# A nanobody against a cyanovirin-N domain-containing protein

The target was a cyanovirin-N domain-containing protein from Marasmiineae.

Target sequence: MKSTTTLLASILAFAVGAAVGDNCNVPLIYCGHSLIAKGKYQPQIDQCLFDNNHPTLDNGQSVLFGCIGGTNGVIQFLQDCGTGRCMDNGNGKNDTCF

Starting nanobody, numbered sequentially along the chain: EVQLVESGGGLVQPGGSLRLSCAASGGTSRTYVMGWFRQAPGKEREFVAAINANSGSPAYADSVKGRFTISADNSKNTAYLQMNSLKPEDTAVYYCAKISVETGFDWGQGTLVTVSS

Predicted starting complex, target first:
């Protein structure tokens, strides 16, 4: 219920998103949980799963996404590893299923 | 080995149209994304458009929404970028990319698009 309109506008007005602090890095592949740890990716993950008709049990945490870039850190669905089976391989490396 | 061949670049006047093609060969992944990036002189390579080959779900950079349309023909492993209402600021080398879990990002050689009077 959203007397919270000002909160969202403040976040959007902060548009320093050109700074890469919370954006994923092109050309890397990320687990959903790696993206969530990096920034506010859950809404984008949710939309991406919806657009690809791919619901998951863990809200996309074990899905691999490709980082396309852009000011909002655009991602694309690649592969579902299965719950708990997506490994964060560290900075500069592609995440993988196990 | 993944190979990507772009075509369709050229010189066009402002307001004009071009259609880029990217034919992909090699690779075994059944799930992948095809994308277009561009690089203007003195600038970093930037995202333009991408399409998930399985779902057909597209994404666009804000600067091209409403003017560019990405599509794919999976039977030919080819992605297309229809560029309408071209502006001088669209001038760049356009690179095709294929994104898969097997090989990560694979890049084409690039095709030059020049929008000038």
């Amino acid at each position: 219920m959203k007397s919270t309109t000002t909160l969202l506008a403040s976040i959007l007005a902060f548009a320093v998103g050109a700074a890469v602090g919370d954006n994923c890095n092109v050309p890397l592949i990320y687990c959903g949980h790696s993206l969530i740890a990096k920034g506010k990716y859950q809404p984008q993950i949710d939309q991406c799963l919806f657009d690809n008709n791919h619901p998951t049990l863990d809200n996309g945490q074990s899905v691999l996404f490709g980082c396309i870039g852009g000011t909002n850190g655009v991602i694309q669905f690649l592969q579902d590893c299965g719950t708990g089976r997506c490994m964060d391989n560290g900075n500069g490396k592609n995440d993988t299923c196990f | 080995e993944v190979q990507l061949v772009e075509s369709g670049g050229g010189l066009v006047q402002p307001g004009g149209s071009l259609r880029l093609s990217c034919a992909a060969s090699g690779g075994t992944s059944r799930t992948y994304v095809m994308g277009w990036f561009r690089q203007a002189p003195g600038k970093e390579r930037e995202f333009v458009a991408a399409i998930n080959a399985n779902s057909g779900s597209p994404a666009y950079a804000d600067s091209v929404k409403g003017r560019f349309t990405i599509s794919a023909d999976n039977s030919k492993n080819t992605a297309y970028l229809q560029m309408n209402s071209l502006k001088p600021e669209d001038t760049a080398v356009y690179y095709c990319a294929k994104i898969s879990v097997e090989t990560g990002f694979d890049w084409g050689q690039g095709t030059l698009v020049t929008v000038s009077s």

All structures and binding outcomes here were predicted by computation, not measured.

## The CDR loops around target Leu78 and Ile29

The first variant changed nanobody Pro58 to Phe and Ser100 to Gly, and what the pair did, basically, was sharply reduce predicted binding. Pro58 in CDR2 had only grazed target Gln76, and Ser100 in CDR3 had brushed target Ile29 and Leu78. The variant could not be placed reliably on the target, so its contacts offered no explanation.

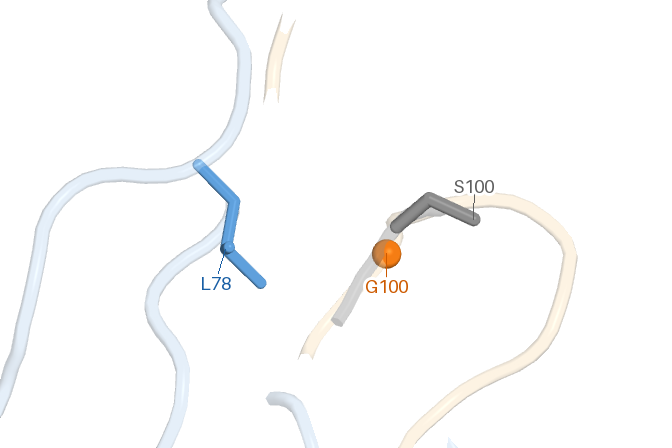
Ser100 to Gly beside target Leu78, with the old side chain in gray, the new residue in orange and the target in blue. In every panel, a dashed line is a polar contact in that particular model; the description keeps to bonds found in a majority of the models.

Our calculations indicated that Tyr32 to Asn with Ser100 to Phe disfavored complex formation relative to the starting design. Tyr32 in CDR1 had made only glancing contact with target Leu78. Again no dependable binding orientation emerged, and neither mutation could be singled out.

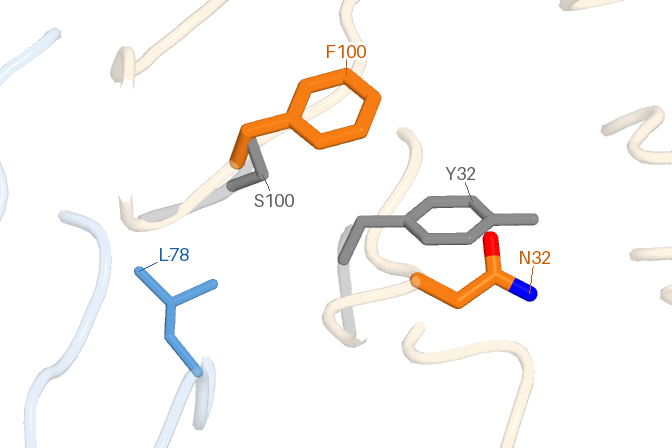
Ser100 to Phe and Tyr32 to Asn, with target Leu78.

Engineered into the starting design, Gly104 to Leu loosened predicted binding. This CDR3 glycine had just reached target Ile29 and Asn94, and the leucine variant's placement was uncertain. The loop may need glycine's small size or backbone freedom.

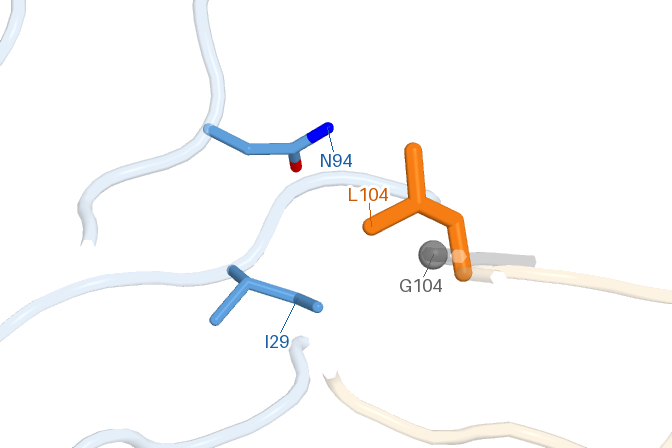
Gly104 to Leu, with target Ile29 and Asn94.

## The target's Phe77 strand, Asp51 helix and Pro27 loop

Judged against the starting design, nanobody Asn52 to His conferred diminished binding in the model. The CDR2 asparagine had hydrogen-bonded to the backbone of target Phe77, whereas histidine merely rested against that residue. Nanobody Thr31 also lost its bond to the target Leu78 backbone, and Phe37 and Ser55 lost their packing against target Val26 and Asn52, respectively. The ring probably could not reproduce the amide's bonding geometry.

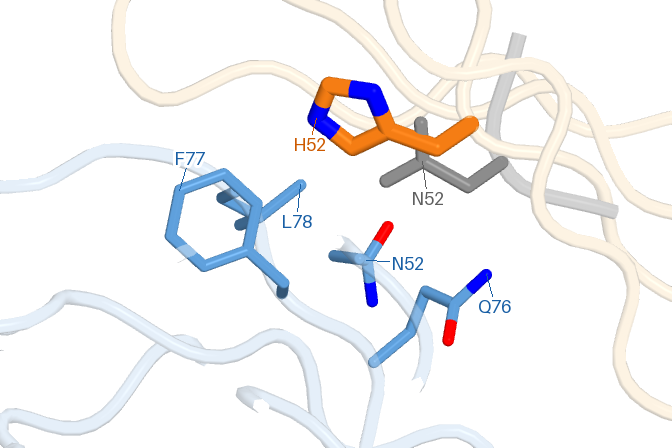
Nanobody Asn52 to His, with target Asn52, Gln76, Phe77 and Leu78.

Next came Ser57 to Arg with Phe105 to Gly, and the consequence was worse predicted binding. In CDR2, arginine turned a faint contact with target Asp51 into a salt bridge. In CDR3, however, glycine gave up the ring that had lain against target Pro27 and Leu28, and only skimmed Pro27 and Asn94. That loss may have outweighed anything the salt bridge offered.

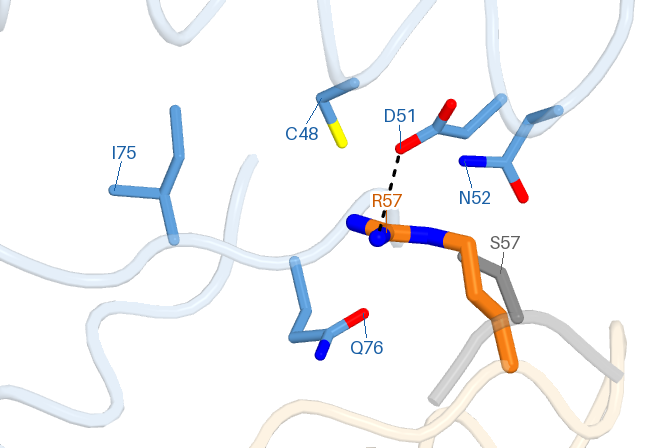
Ser57 to Arg, with target Asp51, Asn52 and Gln76.

For the variant combining Pro58 to Gln and Ile99 to Leu, computed binding was weaker than that of the starting design. Position 58 stayed at the margin of target Gln76. In CDR3, Leu99 kept isoleucine's contact with target Leu78 and added Ile29 and Gly66, but nanobody Phe105 came off target Leu28 and Thr31 lost its bond to the target backbone. The differently branched side chain may have gained its contacts at the expense of others.

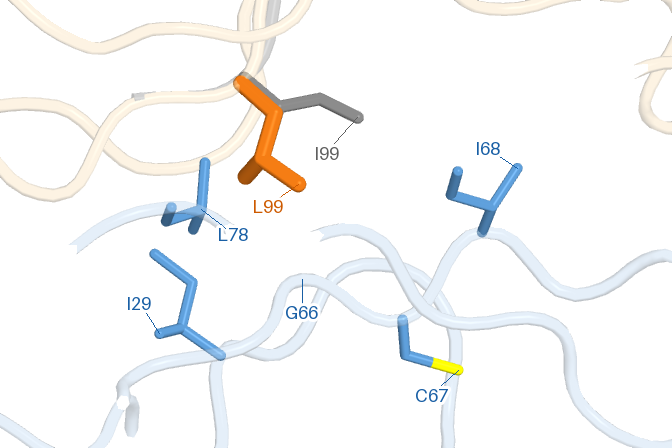
Ile99 to Leu, with target Ile29, Gly66 and Leu78.

What Phe105 to Ala did on its own was reduce predicted binding. Alanine still met target Pro27 but no longer reached Leu28. Nanobody Ile99 traded target Leu78 for Pro27 and Ile29, and nanobody Trp107 also gained contact with Pro27, without making up the difference. Together with the earlier glycine variant, this suggested that the nonpolar patch needs a large side chain to cover it.

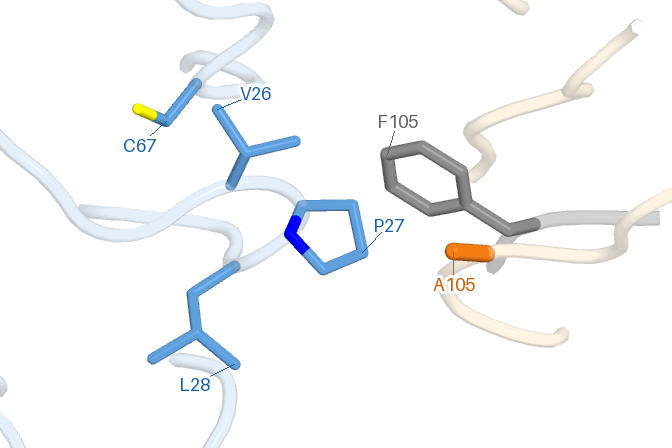
Phe105 to Ala, with target Pro27 and Leu28.

## CDR1 along target Gln76 to Gln79

The calculations indicated that Val33 to Ile with Ser100 to Thr favored complex formation, and this became the best design so far. Ile33 lay against target Gln76 and Leu78 as valine had, and Thr100 remained peripheral.

The changes were elsewhere. Nanobody Thr31 switched its hydrogen bond from the target Leu78 backbone to Gln79, nanobody Asn52 gained packing against target Gln76, and Ile99 moved from target Leu78 to Ile29. The added bulk may have reseated the loops, though neither mutation was tested alone.

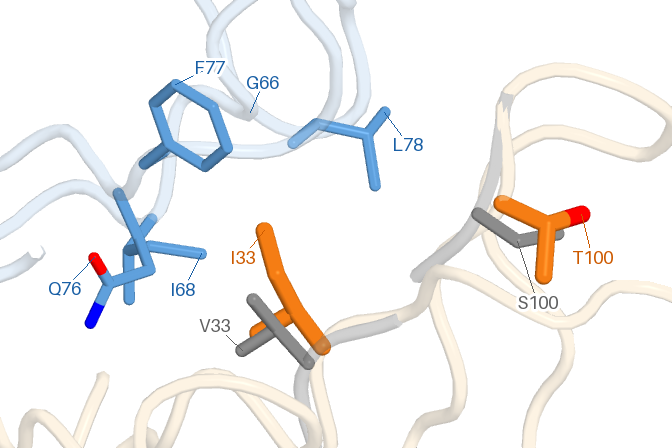
Val33 to Ile and Ser100 to Thr, with target Gln76, Phe77 and Leu78.

Built into that design, Thr31 to Asn tightened predicted binding and was carried forward. Both residues hydrogen-bonded to target Gln79, so the contacts did not explain the gain. Asparagine's amide, with its separate donor and acceptor, may meet the glutamine at a better distance or angle.

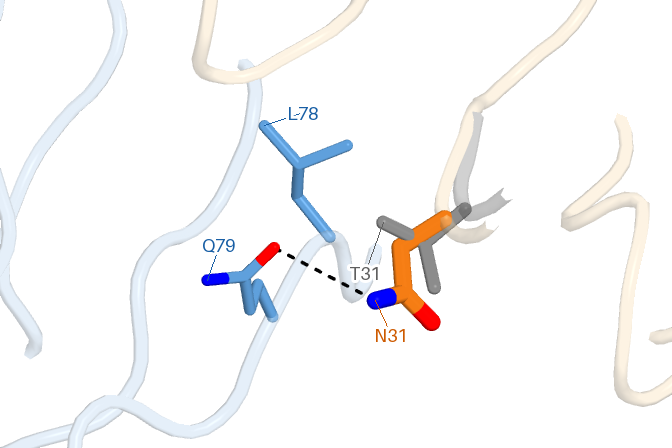
Thr31 to Asn, with target Leu78 and Gln79.

## CDR2 beside target Asp51 and Val74

Compared with the best design so far, nanobody Asn52 to Ser with Ser57 to His diminished modelled binding. Ser57 by now sat against target Asp51 and bonded through its own backbone to target Gln76. Histidine kept both interactions and added a hydrogen bond to the Asp51 backbone. Ser52 still contacted Gln76 but lost the bond to the target Phe77 backbone, a plausible cause since His52 had lost it too.

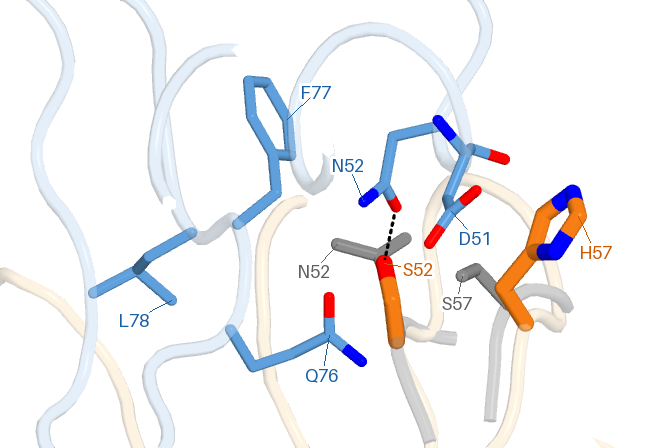
Ser57 to His and nanobody Asn52 to Ser, with target Asp51, Gln76 and Phe77.

With Pro58 to Ala and Ala59 to Val, the consequence was a large improvement in predicted binding, and both mutations were kept. Ala58 grazed target Gln76 just as proline had. Val59, though, settled against target Val74, which alanine had scarcely reached. This new hydrophobic contact was the most visible explanation, but release of the proline's backbone constraint could also have contributed.

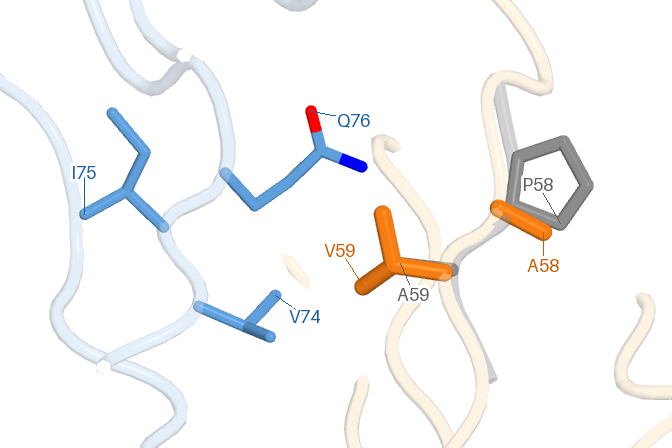
Ala59 to Val and Pro58 to Ala, with target Val74, Ile75 and Gln76.

## CDR2 and CDR3 across the target's strands

The variant carrying Ile51 to Asn and Ile99 to Gly was predicted to bind far more weakly than the best design so far. Position 51 in CDR2 hardly met target Gln76 either way. Glycine at 99 gave up the packing against target Ile29, and new contacts from nanobody Phe105 to target Gly66 and Trp107 to target Pro27 did not compensate. Glycine probably left a gap, although a polar residue at 51 might also have disturbed the nanobody's own packing.

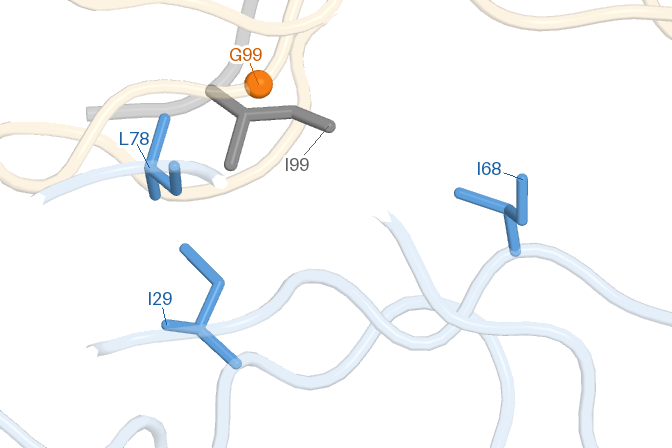
Ile99 to Gly, with target Ile29, Ile68 and Leu78.

What Ile99 to Arg and Phe105 to Tyr did together was cut predicted binding severely. The original pair had covered target Pro27, Leu28 and Ile29, and the variant had no trustworthy placement. Burying a charge and a hydroxyl on that nonpolar stretch would likely be costly, though their effects could not be separated.

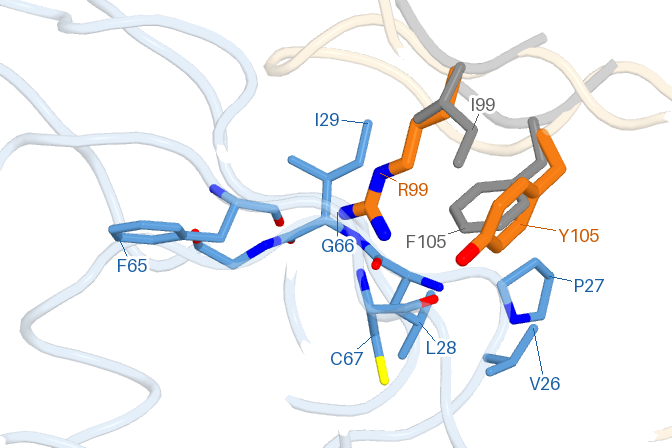
Ile99 to Arg and Phe105 to Tyr, laid onto the earlier design's pose, with target Pro27, Leu28 and Ile29.

Our calculations indicated that nanobody Asn52 to Tyr with Val59 to Phe strongly disfavored complex formation. The mutations replaced the residues that bonded to the target Phe77 backbone and fitted against target Val74. No reliable arrangement of the complex was found, so crowding by the aromatic rings remained only a plausible guess.

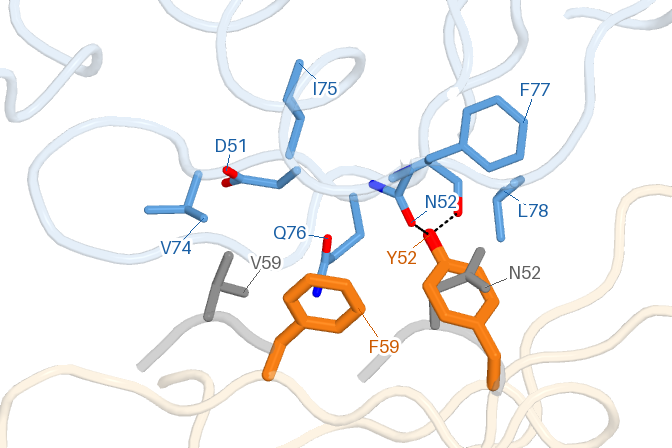
Nanobody Asn52 to Tyr and Val59 to Phe, with target Val74, Gln76 and Phe77.

## The CDR2 and CDR3 edges of the interface

Introduced into the best design so far, Ser57 to Asn with Ala58 to Gln loosened predicted binding. Asn57 retained serine's contacts with target Asp51, Asn52 and Gln76 and even added a hydrogen bond to Gln76, while Gln58 stayed marginal. The contacts did not account for the decline.

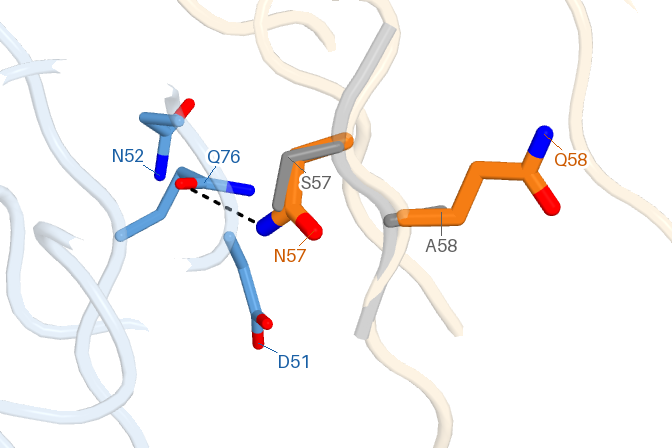
Ser57 to Asn and Ala58 to Gln, with target Asp51, Asn52 and Gln76.

Judged against the same design, Thr100 to Asn conferred weaker computed binding. Both residues only brushed target Ile29 and Leu78, leaving no explanation at the interface. The branched threonine may instead help shape CDR3.

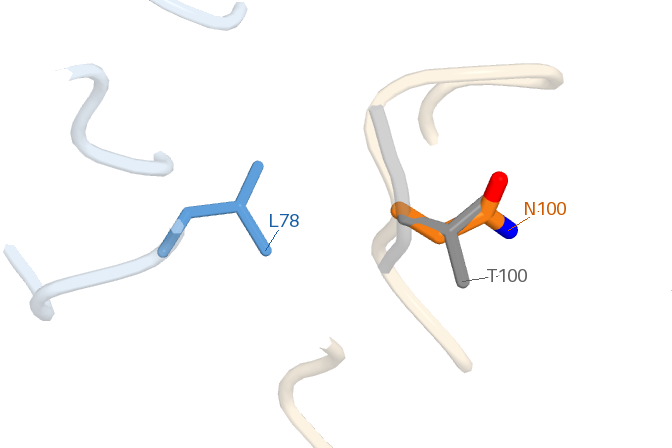
Thr100 to Asn, with target Leu78.

As for Val101 to Pro with Gly104 to Glu, predicted binding worsened greatly. Valine had nestled among target Leu64, Leu78 and Gln79, and proline lost Leu64. Glu104 found no steady partner on the target, and nanobody Asn31 now touched Gln79 without hydrogen-bonding to it. Adding a proline and removing a glycine both restrict the backbone, so either could have distorted CDR3.

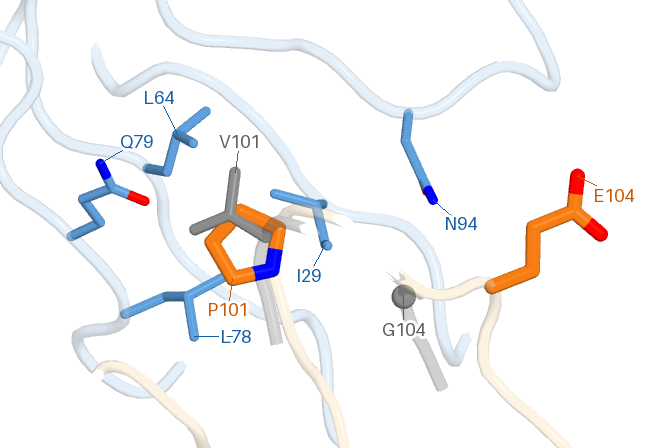
Val101 to Pro and Gly104 to Glu, with target Leu64, Leu78, Gln79 and Asn94.

The Ser57 to Glu variant was expected to bind far more weakly than the best design so far. Glutamate kept the backbone bond to target Gln76 and hydrogen-bonded to target Asn52, but it put a negative charge beside target Asp51. Nanobody Asn31 lost its bond to target Gln79, while nanobody Ile33 and Asn52 lost their packing against target Phe77 and Gln76, respectively. Charge repulsion probably unsettled the fit along that strand.

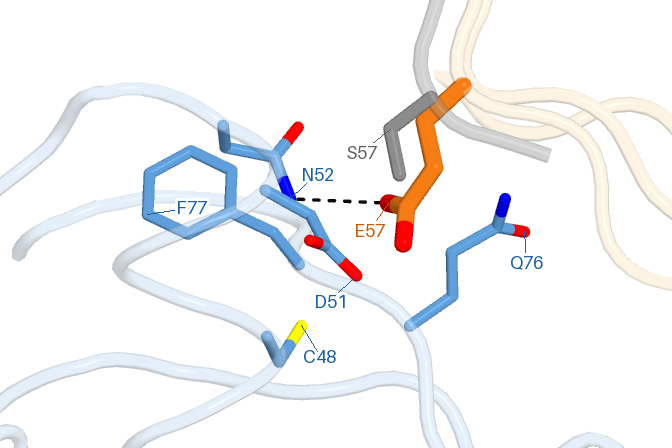
Ser57 to Glu, with target Asp51, Asn52, Gln76 and Phe77.

## The whole interface

The best design overall carried Thr31 to Asn, Val33 to Ile, Pro58 to Ala, Ala59 to Val and Ser100 to Thr. It was predicted to bind far better than the starting nanobody, with a confidently modelled interface.

Final sequence: EVQLVESGGGLVQPGGSLRLSCAASGGTSRNYIMGWFRQAPGKEREFVAAINANSGSAVYADSVKGRFTISADNSKNTAYLQMNSLKPEDTAVYYCAKITVETGFDWGQGTLVTVSS

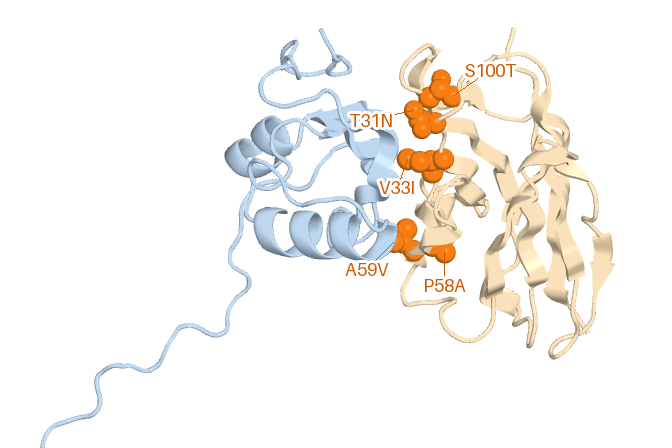
The final complex, with the target in pale blue, the nanobody in pale orange and the side chains that differ from the start as orange spheres.

The predictions favored a binder that covers the target's exposed strands with well-fitted hydrophobic side chains. That meant Ile33 against target Gln76, Phe77 and Leu78, Val59 against target Val74, and Phe37, Phe47 and Ala50 around target Ile68. In CDR3, it meant branched Ile99 against target Ile29, Val101 against target Leu64 and Leu78, and the Phe105 ring over target Pro27 and Leu28.

For polar contacts, they favored compact, neutral side chains: Asn31 for target Gln79, nanobody Asn52 for the target Phe77 backbone, and Ser55 and Ser57 beside the target's helix. Ala58, Thr100 and Gly104 made little contact, yet variants that replaced them fared worse.

The predictions argued against an acidic residue near target Asp51, shrinking Phe105, or giving up the bond to the target Phe77 backbone. Less certainly, because the mutations came in pairs, they disfavored glycine or arginine at nanobody position 99 and large rings at 52 and 59. An added hydrogen bond or salt bridge did not guarantee better predicted binding, and the gains all came with modest changes in side-chain size.